# A nanobody against Salinicola formate dehydrogenase

The starting design is a 125-residue nanobody, modelled against a mostly helical surface of a formate dehydrogenase sequence from Salinicola, possibly a single domain of the enzyme. Every structure and every effect on binding described here comes from computation, not experiment.

Target sequence: MNDSGHGGPTTPLIKMVNQISANNLHHGDDAQAADLVAAHLKKFWARSMKRQIIDYAGTDGGELSPVSRLAIARLKTMSSTVKDWEETSDAG

Starting nanobody: QVQLVESGGGVVQTGDSLMLSCTVSGHLSRFAVLGWFRQTPRKQREFVAAIFIADGITIYGNSVKGRFTVSRDNAKNMVYLRMNSLKPEDTAVYFCAVAKKGSPYPTGPSDYDYWGQGTQVTVSS

Co-folded model of the target and the binder:
């Protein structure tokens, strides 16, 4: 897509996650860094921010660092939540 | 009331290492993030580093990345700033601050609710 229109709202999110990932690589393993970043995004980013960055990773993702791509893939899995928890709605 | 006490400041030489501590009254887990800032006379407070208390995720300012490391000890209600390869430009009063809510990227002083009184770090040639 060549759309650079108004809203380029995902660009700040890409920069934020890339910076968070880069700041937390100093302990080596990309998979461990990605897990930490994913858990962090889940906890501290608004639902709309998480949705936007997941959508970006699924369509282009080209500006995401390798650790950021891994983290967002993990975040997507965590956000899908195991369906068993959704079936506990009758417990309420 | 929240109290923050910085310690570990002093005079060191270029190239030295120094570790600052921030002791937080009560349980550190009450806060989402602890940040370190520094200030020289007549300048605004500059973001140095932050750590999210629950998950240990860290953020560093560009001028200190690769040289400084922030860590926490939740059991002792302390956060540390390890400063390596110190330069005269690192001379400043260093402050710790905490916020109850985590901003997605808390690098501004306005992101923080409570502040310590600061500790002086002086790096000489």
């Amino acid at each position: 897509m060549n759309d650079s229109g108004h809203g380029g709202p995902t660009t700040p999110l890409i920069k934020m996650v890339n910076q968070i990932s880069a700041n937390n690589l100093h302990h080596g393993d990309d998979a461990q860094a990605a897990d930490l970043v994913a858990a962090h995004l889940k906890k501290f980013w608004a639902r709309s921010m998480k949705r936007q960055i997941i959508d970006y990773a699924g369509t282009d993702g080209g500006e995401l660092s390798p650790v950021s791509r891994l983290a967002i893939a993990r975040l997507k899995t965590m956000s899908s939540t195991v369906k068993d928890w959704e079936e506990t709605s009758d417990a309420g | 009331q929240v109290q923050l006490v910085e310690s570990g400041g002093g005079v060191v030489q270029t190239g030295d290492s120094l570790m600052l501590s921030c002791t937080v009254s009560g349980h550190l887990s009450r806060f989402a993030v602890l940040g370190w800032f520094r200030q020289t006379p007549r300048k605004q407070r500059e973001f140095v580093a932050a750590i999210f208390i629950a998950d240990g995720i860290t953020i560093y300012g560009n001028s200190v990345k690769g040289r400084f490391t922030v860590s926490r000890d939740n059991a002792k209600n302390m956060v540390y700033l390890r400063m390596n390869s110190l330069k005269p430009e690192d001379t400043a009063v260093y402050f710790c601050a905490v916020a109850k809510k985590g901003s997605p990227y808390p690098t501004g002083p306005s992101d923080y609710d409570y502040w310590g009184q600061g500790t002086q770090v002086t790096v000489s040639s």

Numbering runs sequentially along each chain, with no antibody scheme. In the binder's CDR2, F52 rests against target H40 and F44, D55 hydrogen-bonds to H40, I57 lies against N24, L36 and H40, and T58 hydrogen-bonds to N24. Framework residue Y60 touches target N23. In CDR3, P104 meets target W45 and M49, while Y105 lies against Q19 and I20 and hydrogen-bonds to Q19.

Each mutant carries one replacement in the binder and is compared with the parent, meaning the best design so far.

## F52D

Problem: F52D puts aspartate in place of the CDR2 ring that rests on target H40 and F44. Is it likely to hurt the interaction?

Solution: Yes, it likely does, and the parent stays. The mutant has no reliable modelled pose. A short, charged side chain is probably a poor substitute for a flat face against two target rings.

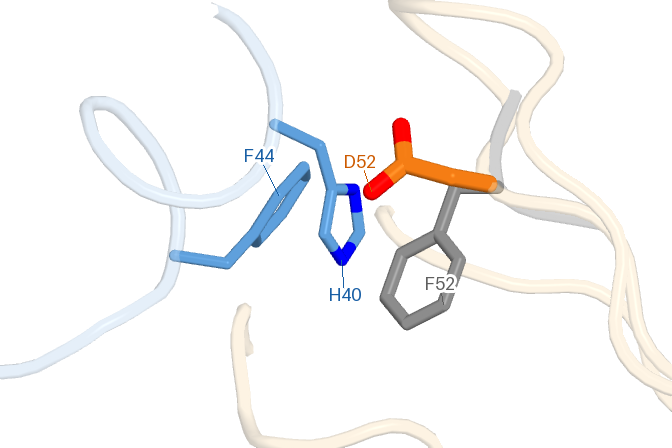
F52D near target H40 and F44, with the mutant laid onto the parent's pose; in the close-ups the old side chain is gray, the new one orange and the target blue. Only one of the repeated predictions is pictured each time, with dashes for its possible hydrogen bonds; the description keeps to bonds found in a majority of the models.

## F52S

Problem: F52S offers target H40 and F44 a small, neutral serine instead of the same ring. Is it predicted to be deleterious to binding?

Solution: Yes, deleterious, so the parent is kept. Again no dependable pose emerges. Since serine is uncharged, losing the ring seems a better explanation for both results than aspartate's charge alone.

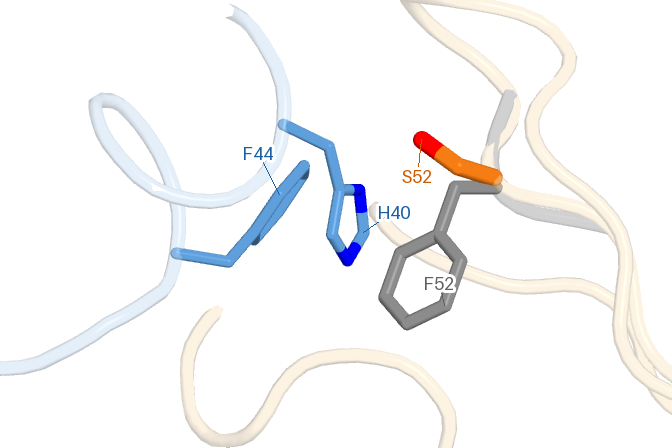
F52S near target H40 and F44, with the mutant laid onto the parent's pose.

## A54S

Problem: A54 in CDR2 only grazes target K43. Would you class A54S as enhancing, reducing or neutral for predicted affinity?

Solution: Enhancing, and this mutant becomes the parent. S54 hydrogen-bonds to K43. The added hydroxyl probably gives the lysine's amino group a polar partner at little cost in space.

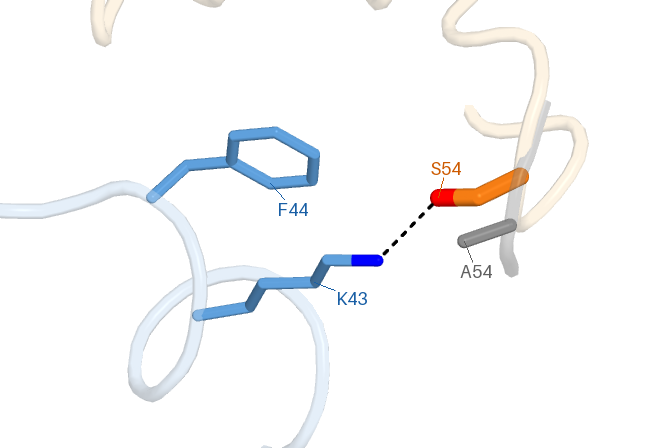
A54S beside target K43 and F44.

## F52Y

Problem: F52Y adds a hydroxyl to the ring lying on target H40 and F44. Is binding expected to be stronger than the parent's?

Solution: Yes, stronger binding is predicted, and Y52 is carried forward with S54. Tyrosine keeps the same ring contacts, and binder Y105 gains a contact with target P12. The hydroxyl shows no hydrogen bond to the target, so the benefit may come from a subtle change in how the nanobody sits.

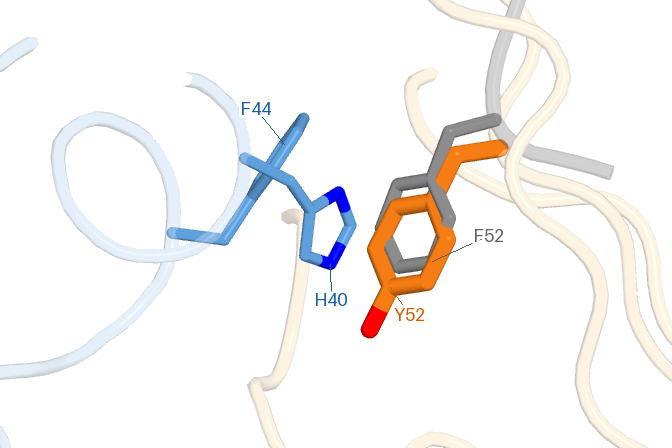
F52Y against target H40 and F44.

## P104L

Problem: P104 in CDR3 nestles against target W45 and M49. Could you say whether P104L is likely to hurt the interaction?

Solution: Yes, it likely hurts a great deal, and proline stays. The mutant cannot be placed with confidence. Leucine is also hydrophobic, but proline's compact ring restrains the backbone and may hold the loop in a shape that fits here.

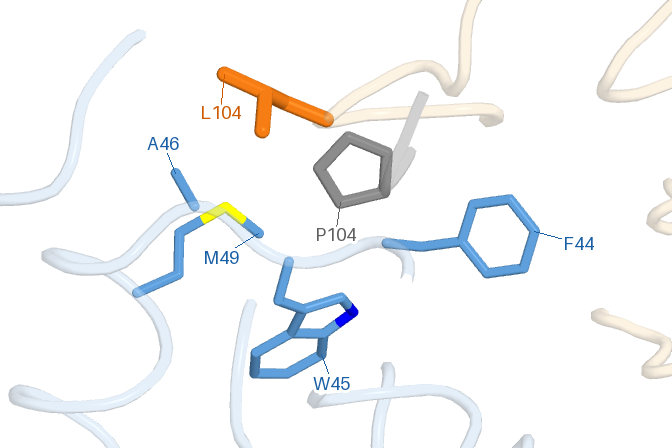
P104L near target F44, W45, A46 and M49.

## I57L

Problem: In the present parent, CDR2 residue I57 touches target I20, N24 and H40. Is its isomer leucine, in I57L, deleterious to modelled binding?

Solution: Yes, severely, and I57 is retained. No trustworthy pose is found. Isoleucine branches next to the backbone and leucine one carbon farther out, so shape probably matters here as well as hydrophobicity.

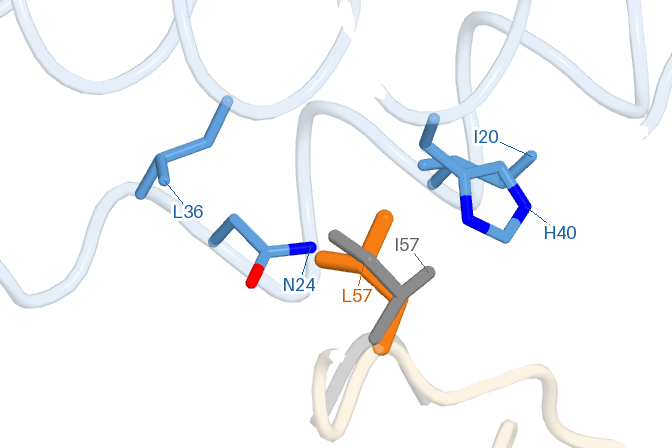
I57L among target I20, N24, L36 and H40.

## T58H

Problem: T58 in CDR2 now makes a backbone hydrogen bond to target N23. Does T58H enhance predicted affinity, reduce it or leave it alone?

Solution: It is about neutral, so the parent stands. H58 lies against N23 and N24, hydrogen-bonds to the backbone of N23, and bonds to N24 through both side chain and backbone. Binder P106 gains target M16, but I59 loses M16 and Y105 loses target L13. The gains and losses may simply cancel.

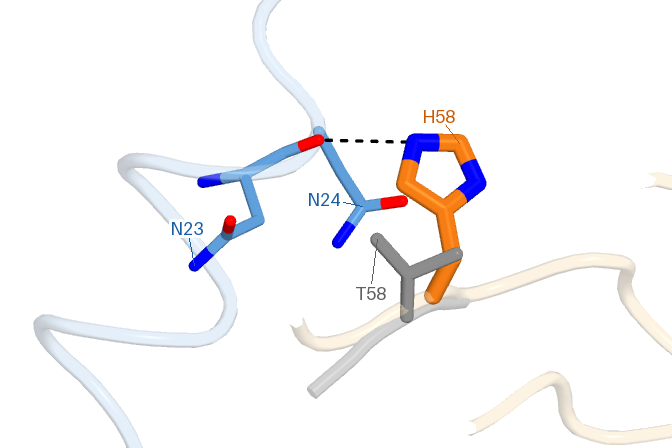
T58H beside target N23 and N24.

## P104Y

Problem: P104Y places a large aromatic side chain where proline meets target W45 and M49. Should it bind more strongly than the parent?

Solution: No, predicted binding weakens sharply, and the parent is kept. Y104 keeps W45 and M49 and reaches target M16, but neighbouring Y105 loses target P12, L13 and M49. Exchanging the compact, rigid proline seems to disturb the loop at its neighbour's expense.

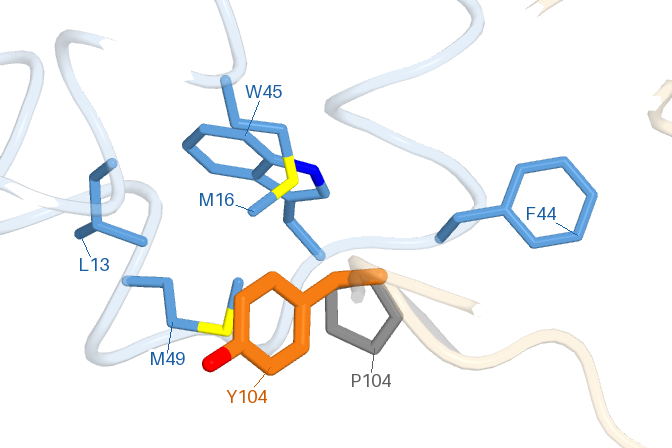
P104Y among target L13, M16, F44, W45 and M49.

## Y52I

Problem: Y52I swaps the ring on target H40 and F44 for a branched aliphatic side chain. Would you expect it to harm the interaction?

Solution: Yes, the predicted harm is large, and Y52 stays. The mutant settles into no convincing pose. Hydrophobicity alone appears insufficient, which suggests that these target rings favor a flat aromatic partner.

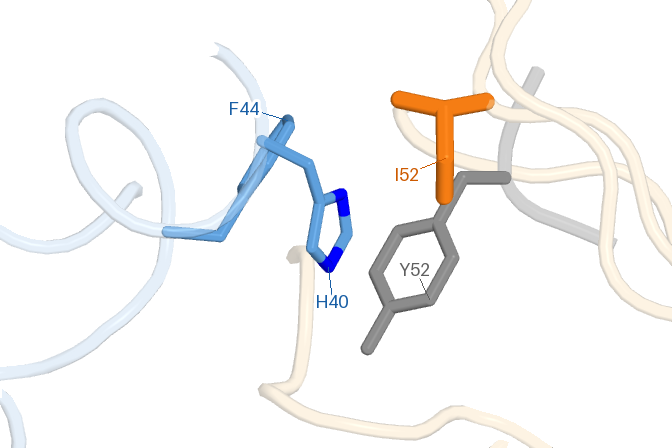
Y52I near target H40 and F44.

## Y105F

Problem: In this parent, Y105 of CDR3 lies against target P12, L13, M16 and M49 and hydrogen-bonds to the backbone of L13. Is removing its hydroxyl, in Y105F, predicted to be deleterious?

Solution: No, it is advantageous, and the mutant becomes the parent. F105 keeps the same packing partners without the hydrogen bond, while binder I57 loses touch with target N24. The patch is nonpolar, so that bond may not have repaid the cost of taking a hydroxyl out of water.

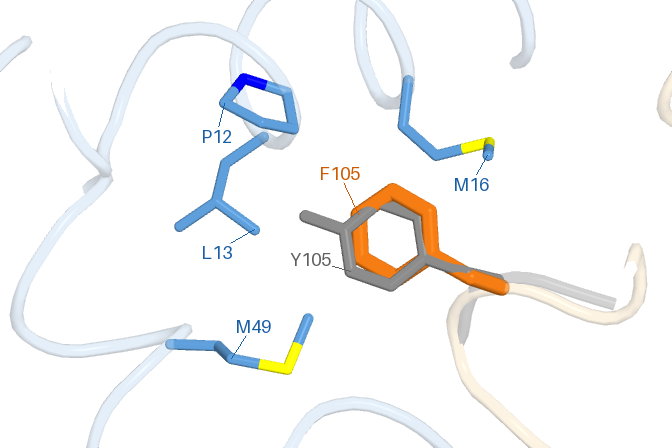
Y105F against target P12, L13, M16 and M49.

## A32Q

Problem: A32 in CDR1 hardly reaches target F44. Where does A32Q fall for predicted affinity: enhancing, reducing or neutral?

Solution: Roughly neutral, and alanine is retained. The longer Q32 does lie against F44, but a flexible, polar side chain may gain little from leaning on a nonpolar ring.

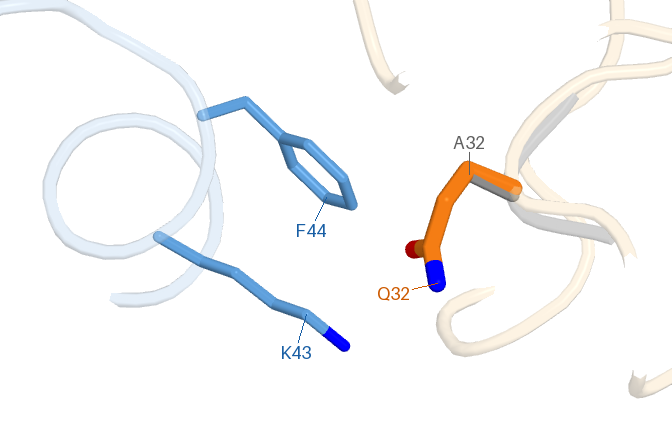
A32Q near target K43 and F44.

## I59V

Problem: I59V trims a carbon from the CDR2 residue that touches target M16 and I20. Does it bring stronger computed binding?

Solution: No, computed binding about matches the parent's, and I59 stays. V59 keeps M16 but loses I20, while binder I57 regains target N24. The small loss is perhaps offset, or simply matters little.

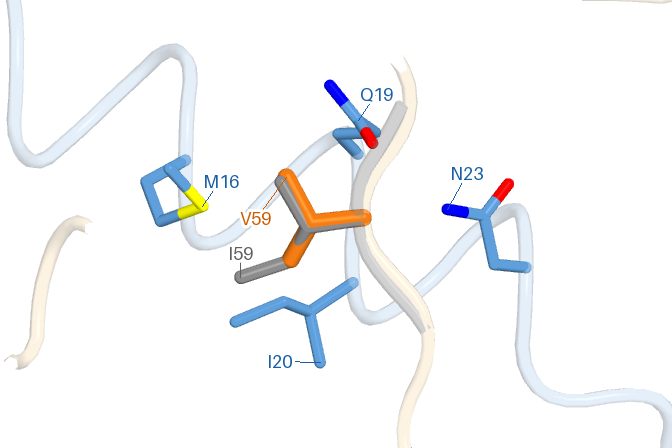
I59V near target M16, Q19, I20 and N23.

## P104I

Problem: P104I puts isoleucine in place of the proline against target W45 and M49. Can you tell whether this is likely to hurt?

Solution: Yes, it likely hurts badly, so P104 remains. I104 makes no lasting contact with the target. Instead, binder S103 touches target A46 and forms a backbone-to-backbone hydrogen bond with F44, and binder I59 gains target Q19. The loop appears to sit differently, consistent with proline setting its shape.

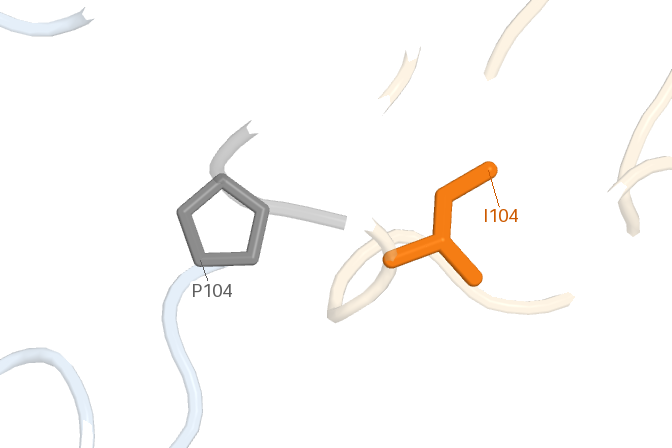
P104I, with the parent laid onto the new pose and no target residue close enough to be drawn.

## T58N

Problem: T58N changes the side chain of the residue whose backbone hydrogen-bonds to target N23. Is it expected to be deleterious to binding?

Solution: No, it is about neutral, and the parent is unchanged. N58 makes the same backbone bond. A contact through the main chain may explain why both asparagine and histidine are tolerated.

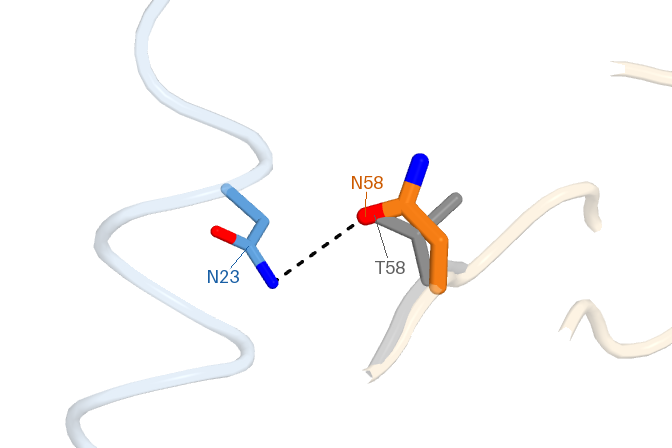
T58N beside target N23.

## D55Y

Problem: D55 in CDR2 hydrogen-bonds to target H40. How would you categorise the predicted effect of D55Y on affinity?

Solution: Strongly reducing, and D55 is kept. The mutant's pose is uncertain. Tyrosine removes the carboxylate that partners H40 and adds considerable bulk; either could be responsible, and this mutant cannot separate them.

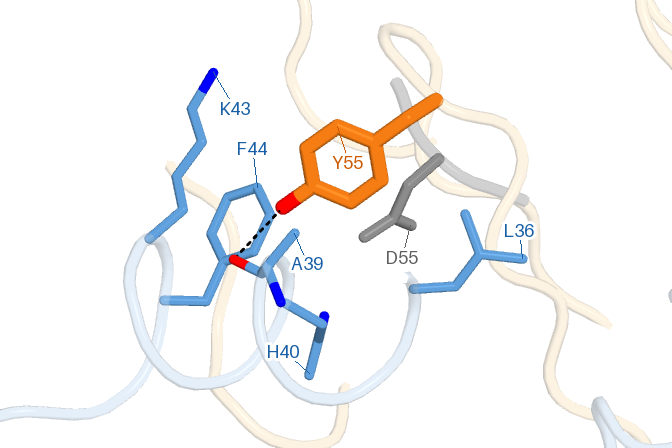
D55Y near target L36, A39, H40, K43 and F44.

## Y52K

Problem: Y52K puts a long, positively charged side chain in place of the ring on target H40 and F44. Is binding predicted to be stronger than the parent's?

Solution: No, it is predicted to be far weaker, and Y52 stays. No reliable pose is obtained. Like aspartate, serine and isoleucine, lysine lacks a ring, and its charge may also sit poorly near target K43.

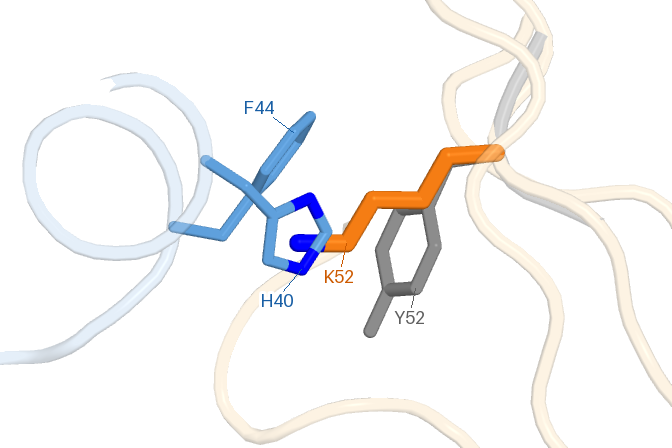
Y52K near target H40 and F44, with the mutant laid onto the parent's pose.

## The final design

The best design carries A54S, F52Y and Y105F. It is predicted to bind far better than the start, with a confidently modelled interface.

Final nanobody: QVQLVESGGGVVQTGDSLMLSCTVSGHLSRFAVLGWFRQTPRKQREFVAAIYISDGITIYGNSVKGRFTVSRDNAKNMVYLRMNSLKPEDTAVYFCAVAKKGSPFPTGPSDYDYWGQGTQVTVSS

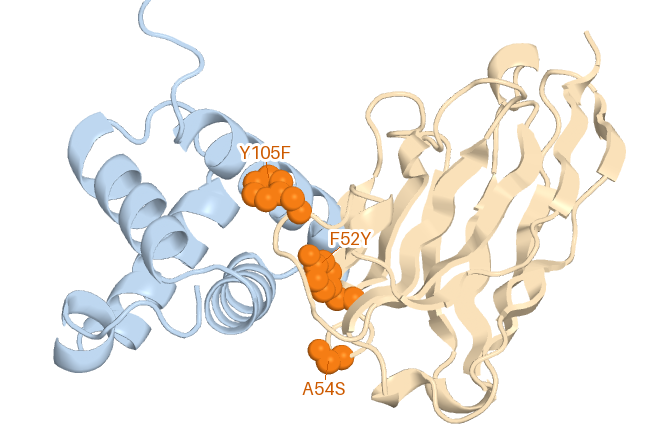
The whole final complex, with the target pale blue, the binder pale orange and the side chains that differ from the start as orange spheres.

## What this target wants

In CDR2, the predictions favor an aromatic ring at binder position 52 against target H40 and F44, with tyrosine ahead of phenylalanine. They also favor serine at 54 to hydrogen-bond with K43, aspartate at 55 to partner H40, and isoleucine at 57 against I20 and H40. In CDR3, they favor proline at 104 against target W45 and M49, followed by phenylalanine at 105 on the nonpolar patch of P12, L13, M16 and M49.

Binder positions 32, 58 and 59 tolerate the replacements tried without a clear gain, even where contacts are added. Framework Y60, never varied, supports the interface at target Q19 and N23. The predictions argue against removing the ring at 52, putting tyrosine at 55 or leucine at 57, and trading proline 104 for a larger hydrophobic residue.